The starting design is a 78-residue minibinder whose three helices lie against a mostly helical surface of its target, an MbcA/ParS/Xre antitoxin family protein from Achromobacter.

Target sequence: MPQPGPVAMSREYVVALYRGLRIVWLAELVFGDRDAARAWLDHPKVRLQGRAPLDTARTAREADLLERWLITIDEGNLI

Starting design: SEEELKAVEKLLKERVKEAIELIREAMGDDGDPDEAYELYLEIFEEEGGEDYWRRMLRVARRKLRRRRRDDDDDDDDQ

The predicted pose of the binder on its target:
């Protein structure tokens, strides 16, 4: 049975939630469609050793890599 | 245009409110909205939120310009 409260309140947990939220927001803009963004975020990537992007957006390093990856997709996807 | 700036401003306000509410909910049943707001500001600053928002806004404006060009390709200018 999940227990709200002290565990959910850790600063690290809150920061991880914020990082995930930023990744979702950026993906929605880059792909221009919520469903397309969700598909990308939920699809396992070889680059992430078989993990889906959203599952890895908890540490600062992995979140930064995902943000840079999404920016690269936007900048390089002329067609 | 002034309408595009208002739409971007509305998006920013909605996203900021979403982030603060997520933080308040993570604080639990007795989460104080003012504490959630202050925590948001600290995290926003620590995590480079201003640079993130600049990048987001640049992407959003780029997408709007591309879509408007495609929709507004009009040969009726005489």
């Amino acid at each position: 049975m999940p227990q709200p409260g002290p565990v959910a309140m850790s600063r690290e947990y809150v920061v991880a939630l914020y990082r995930g939220l930023r990744i979702v927001w950026l993906a929605e803009l880059v792909f221009g469609d919520r469903d397309a963004a969700r598909a990308w975020l939920d699809h396992p990537k070889v680059r992430l050793q078989g993990r889906a992007p959203l599952d890895t957006a908890r540490t600062a390093r992995e979140a930064d890599l995902l943000e840079r990856w999404l920016i690269t997709i936007d900048e390089g996807n002329l067609i | 245009s002034e309408e595009e700036l208002k739409a971007v401003e509305k998006l920013l306000k909605e996203r900021v409110k979403e982030a603060i509410e997520l933080i308040r909910e993570a604080m639990g049943d007795d989460g104080d909205p003012d504490e959630a707001y202050e925590l948001y500001l600290e995290i926003f600053e620590e995590e480079g939120g201003e640079d993130y928002w600049r990048r987001m806004l640049r992407v959003a404006r780029r997408k709007l310009r591309r879509r408007r060009r495609d929709d507004d390709d009009d040969d009726d200018d005489q």

Binder helix 1 covers the target's V14, L17, L21 and W25. Helix 2 meets the target's V15 and Y18 and pairs glutamates with its R11 and R19. Helix 3 runs across the target's W25, L29 and V30 and brings positive charges to its D74.

All structures and binding effects here come from computation, and none has been measured. Each variant adds one mutation to the running best, initially the starting design, and is compared with it.

## Variant 1: M56I

M56I, in binder helix 3, underperforms in silico. The methionine rests against the target's W25, L26 and L29. Isoleucine is also hydrophobic, but it is shorter and branches near the backbone, so it may cover this patch less well. The variant cannot be placed reliably on the target, which leaves its contacts unknown.

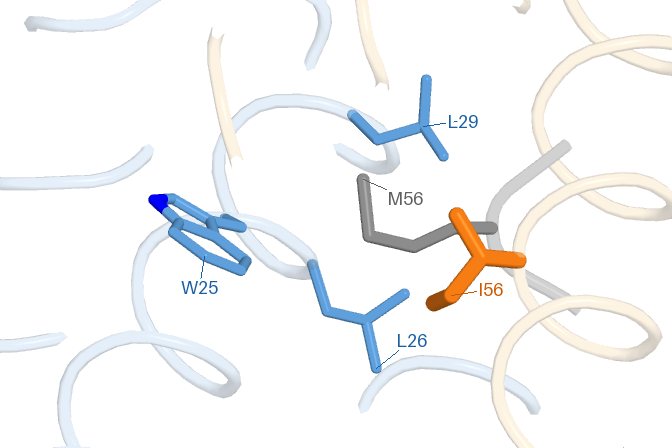
M56I is shown with the old side chain in gray, the new one in orange and target residues W25, L26 and L29 in blue. Only one of the repeated predictions is pictured each time, with dashes for its possible hydrogen bonds; the discussion ignores those that don't recur across predictions.

## Variant 2: M27E

In helix 1, M27E also underperforms the starting design in silico. The methionine only grazes M9 in a target loop, and the glutamate variant yields no dependable model of the complex. A charge may be unwelcome beside that nonpolar side chain, though so faint a contact explains little.

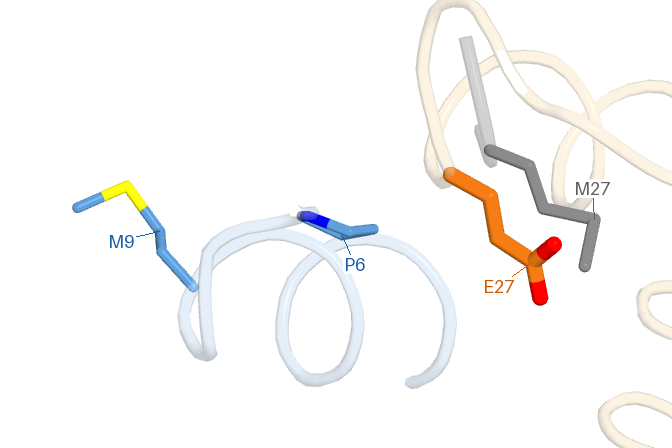
M27E appears near the target's P6 and M9.

## Variant 3: R55K

R55K underperforms by a wide margin in silico. This helix 3 arginine makes only glancing contact with the target's E67 and I71, and the lysine's placement is uncertain. Lysine keeps the charge but lacks arginine's reach and broad hydrogen-bonding group. That may matter near E67, but the contacts do not account for so large a loss.

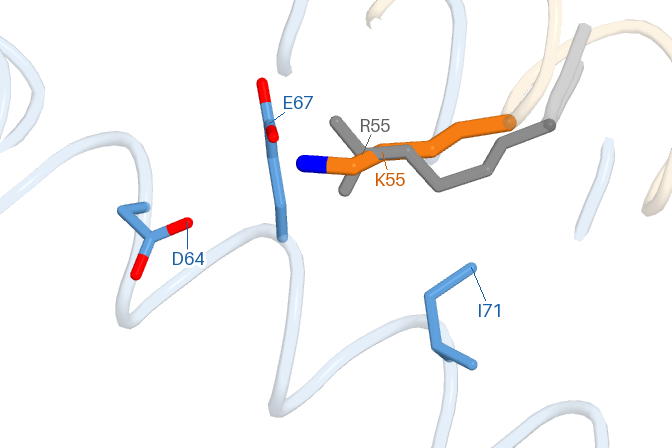
R55K is drawn with the target's D64, E67 and I71.

## Variant 4: V59L

With V59L, the design underperforms in silico. The valine, on helix 3, fits against the target's L29, V30 and D74. Leucine extends farther and could crowd these neighbours, although there is no trustworthy arrangement of the variant in which to check this.

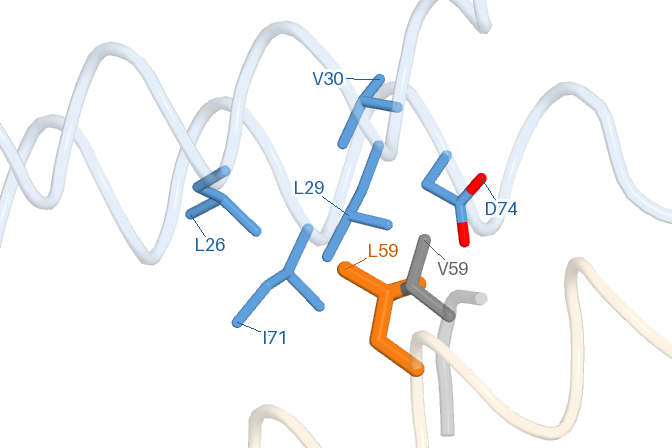
V59L is shown among target residues including L29, V30 and D74.

## Variant 5: I23S

I23S strongly underperforms in silico. The isoleucine gives helix 1 a hydrophobic contact with the target's V14, while the serine variant has no well-defined bound position. A small polar side chain probably cannot reproduce the close fit between these two branched residues.

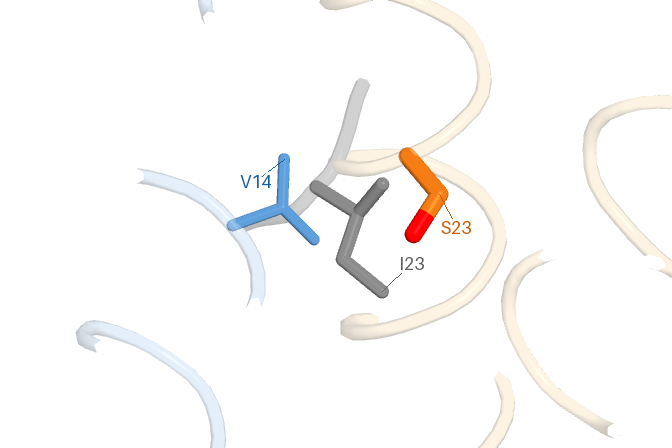
I23S appears beside the target's V14.

## Variant 6: K63L

The helix 3 mutation K63L underperforms in silico. The lysine lies against the target's V30, hydrogen-bonds to its backbone and forms a salt bridge with the target's D74. Where leucine would settle is unclear, but its side chain can make neither polar interaction, suggesting that this site needs more than hydrophobic contact.

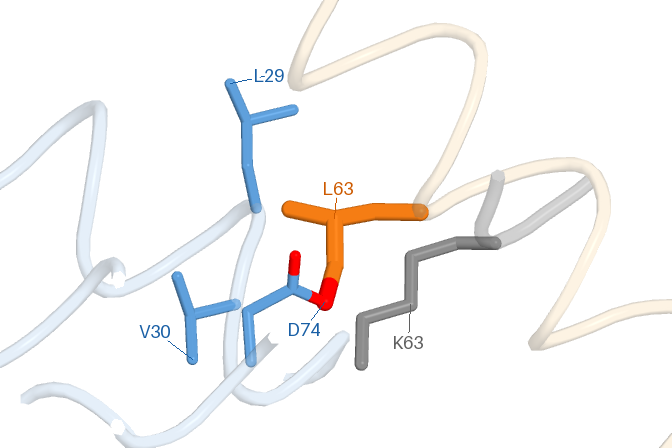
K63L is drawn with the target's L29, V30 and D74.

## Variant 7: L22M

L22M outperforms the starting design in silico and becomes the running best. From helix 1, the leucine touches the target's L17 and L21. Methionine keeps both and also reaches the target's Y18, plausibly because its flexible, unbranched chain follows the surface more closely. Elsewhere, binder M56 loses contact with the target's W25, so the gain comes with a change at another helix.

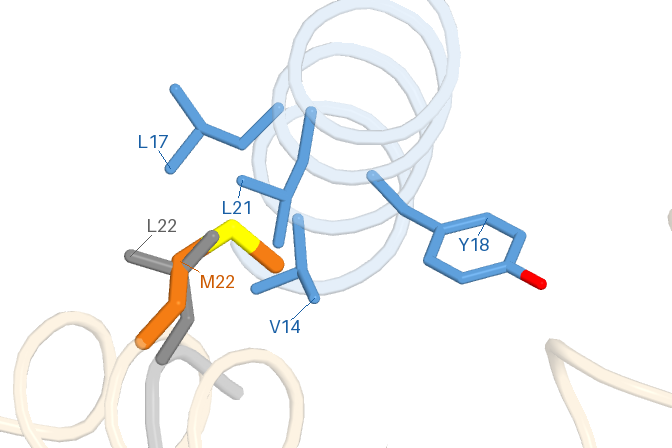
L22M is shown with the target's V14, L17, Y18 and L21.

## Variant 8: G49P

Added to the L22M design, G49P underperforms heavily in silico. The glycine, early in helix 3, just brushes the target's Y18 and R22. Proline adds a ring and restricts the backbone, which could disturb how the helix begins. This remains a guess, since the variant's bound structure is unresolved.

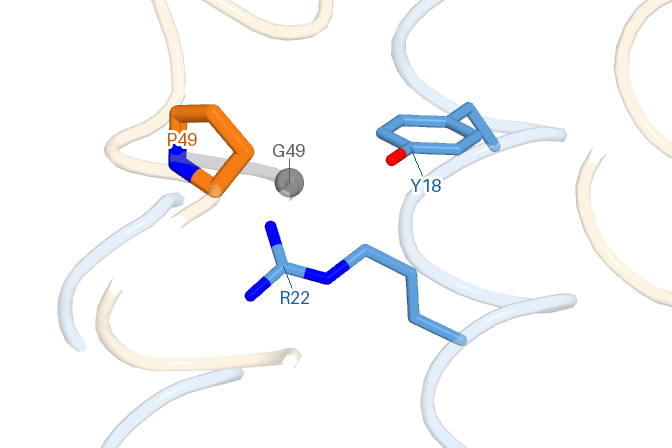
G49P appears near the target's Y18 and R22.

## Variant 9: E46Y

E46Y greatly underperforms the running best in silico. The helix 2 glutamate forms a salt bridge with the target's R11, and no reliable contacts are available for the tyrosine. Losing the negative charge is a likely cause, and the bulky ring may add to the cost.

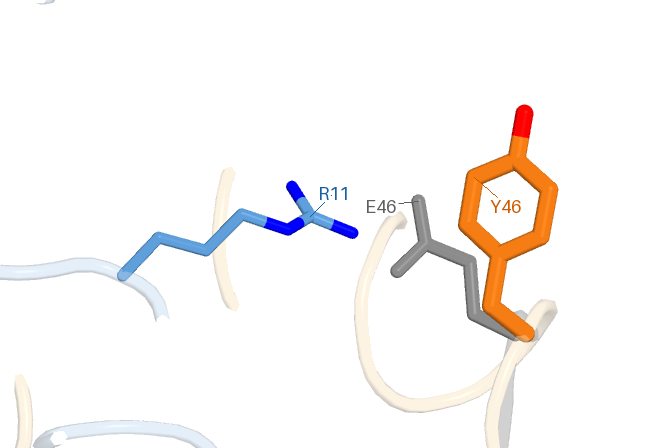
E46Y is drawn beside the target's R11.

## Variant 10: L39N

L39N, also in helix 2, underperforms in silico. The leucine scarcely meets the target's R11 and the variant's position is doubtful, so the contacts offer little explanation. Asparagine is a poorer helix former than leucine and may unsettle the binder itself.

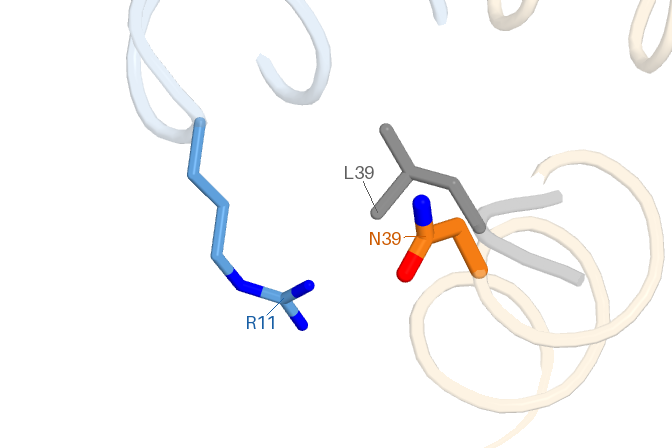
L39N is shown with the target's R11.

## Variant 11: I23L

In silico, I23L underperforms by a large margin. The isoleucine sits against the target's V14, whereas the leucine variant, like the serine one, cannot be positioned with confidence. Leucine matches isoleucine in size and is similarly hydrophobic, so the two results suggest that this helix 1 position depends on isoleucine's particular shape.

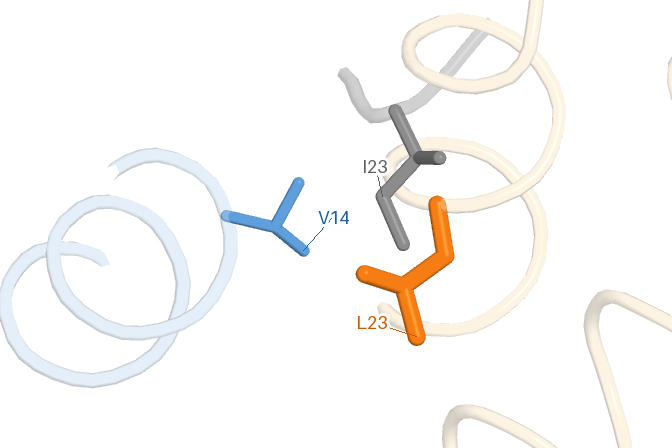
I23L appears next to the target's V14.

## Variant 12: M56Y

M56Y far outperforms the running best in silico and is carried forward with L22M. In the L22M design, this helix 3 methionine contacts only the target's L29. Tyrosine spans the target's W25, L26 and L29, the patch that methionine touches in the starting design. Its broad, rigid ring probably covers these aromatic and aliphatic side chains more fully than methionine or isoleucine can.

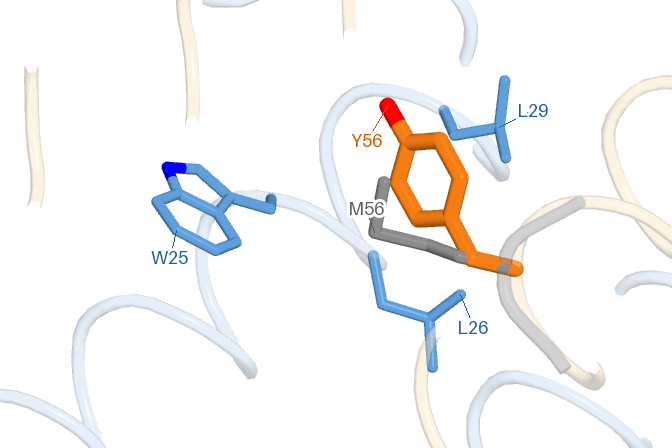
M56Y is drawn with the target's W25, L26 and L29.

## Variant 13: Y52R

Y52R sharply underperforms the L22M/M56Y design in silico. The helix 3 tyrosine lies against the target's R22, W25 and E67 and hydrogen-bonds to the R22 backbone. Arginine gains salt bridges with the target's D64 and E67, but gives up that hydrogen bond and the W25 contact, and puts a positive charge near R22.

Other contacts change too. Binder Y56 loses the target's W25, and binder R15 comes close to the target's like-charged R34. Binder E47 trades its contact with V15 and its backbone hydrogen bond to R22 for packing against R19 and a salt bridge with R22. The new charge pairs apparently cannot offset the repulsion and lost aromatic packing.

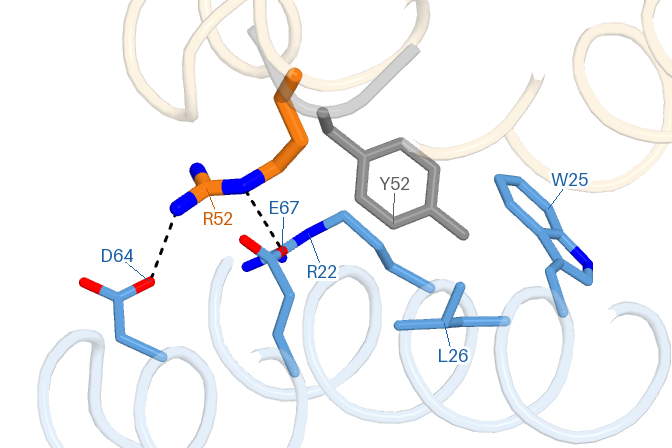
Y52R is shown among the target's R22, W25, L26, D64 and E67.

## Variant 14: K63R

K63R roughly matches the running best in silico, and the lysine stays. Lysine here touches the target's L29 and V30, bonds to the V30 backbone and pairs with D74. Arginine loses the salt bridge and V30 packing, but still touches L29 and hydrogen-bonds to the backbones of both L29 and V30. Taken with K63L, this suggests that a long, positive hydrogen-bond donor matters more than the specific D74 pairing.

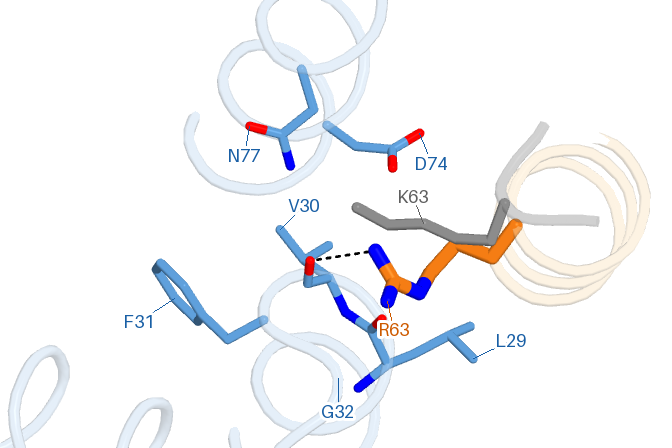
K63R appears with target residues including L29, V30 and D74.

## Variant 15: Y56I

With Y56I, the design underperforms severely in silico. Isoleucine retains the tyrosine's contacts with the target's L26 and L29 but misses W25. Binder E18 also loses the target's L21, and binder R15 approaches the target's positive R34. Isoleucine has now fallen behind both methionine and tyrosine here, consistent with a side chain too short to cover the patch.

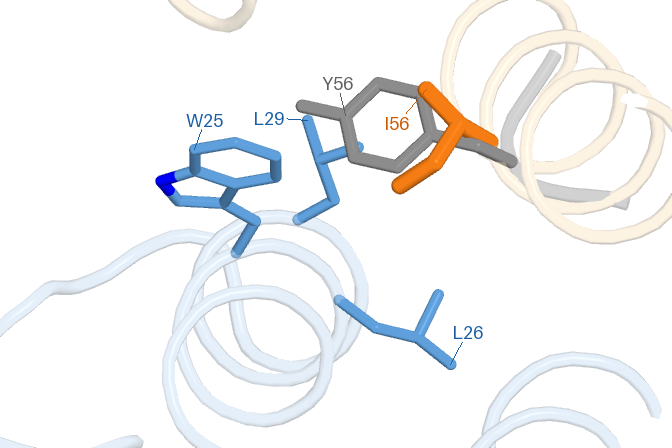
Y56I is drawn beside the target's W25, L26 and L29.

## Variant 16: E42D

E42D comes out about level in silico and is not kept. The helix 2 glutamate forms a salt bridge with the target's R11, which the shorter aspartate hardly reaches. This bridge seems dispensable, perhaps because the negative charge remains nearby and binder E46 still pairs with R11.

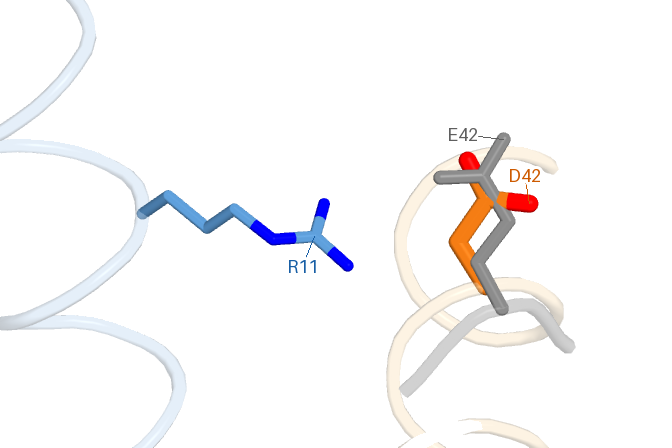
E42D is shown near the target's R11.

## Variant 17: A60L

A60L outperforms the running best in silico and is kept. Both alanine and leucine at this helix 3 position contact the target's L29, so no new partner explains the gain. The larger side chain probably buries more of the same hydrophobic surface.

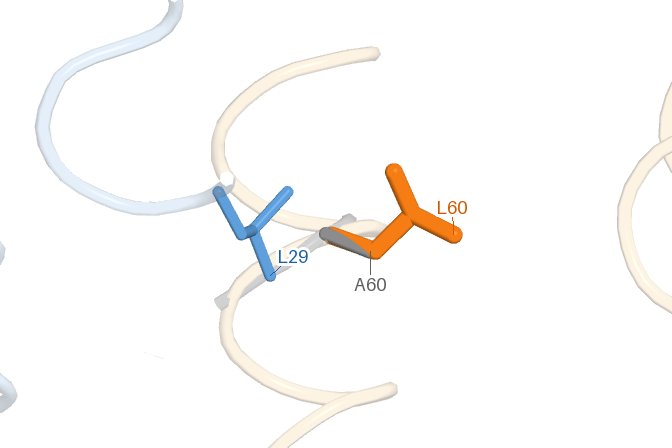
A60L appears beside the target's L29.

## The resulting design

The overall best carries L22M/M56Y/A60L. It far outperforms the starting design in silico, and its interface is predicted with confidence.

Final design: SEEELKAVEKLLKERVKEAIEMIREAMGDDGDPDEAYELYLEIFEEEGGEDYWRRYLRVLRRKLRRRRRDDDDDDDDQ

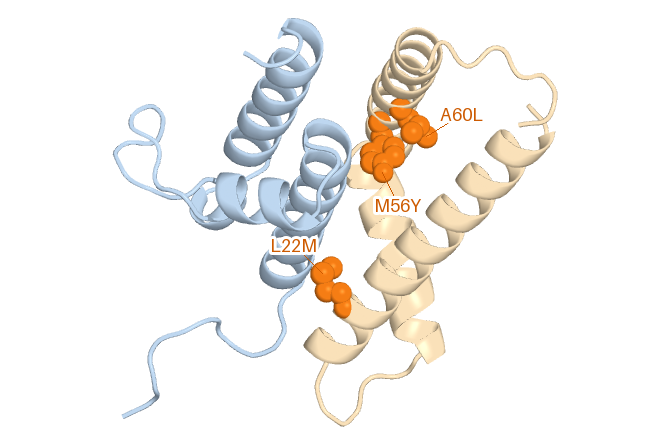
The whole final complex is shown with the target in pale blue, the binder in pale orange and the L22M/M56Y/A60L side chains as orange spheres.

## What this target wants

The predictions favor fuller coverage of the target's hydrophobic stretch from V14 to L29. On the binder, that means isoleucine at 23 against V14, flexible methionine at 22 across L17, Y18 and L21, tyrosines at 52 and 56 around W25, and leucine at 60 against L29. Extra bulk is not favored everywhere, since valine is preferred to leucine at 59.

Around this core, they favor binder glutamate 46 facing the target's R11, arginine 55 near its E67, and lysine or arginine at 63 within reach of its V30 backbone. Binder position 42 accepts either acidic residue.

The predictions argue against isoleucine at binder position 56, arginine at 52, proline at 49, and the polar replacements tried at 27 and 39. They also counsel care with seemingly conservative swaps, as I23L and R55K both carry large predicted costs.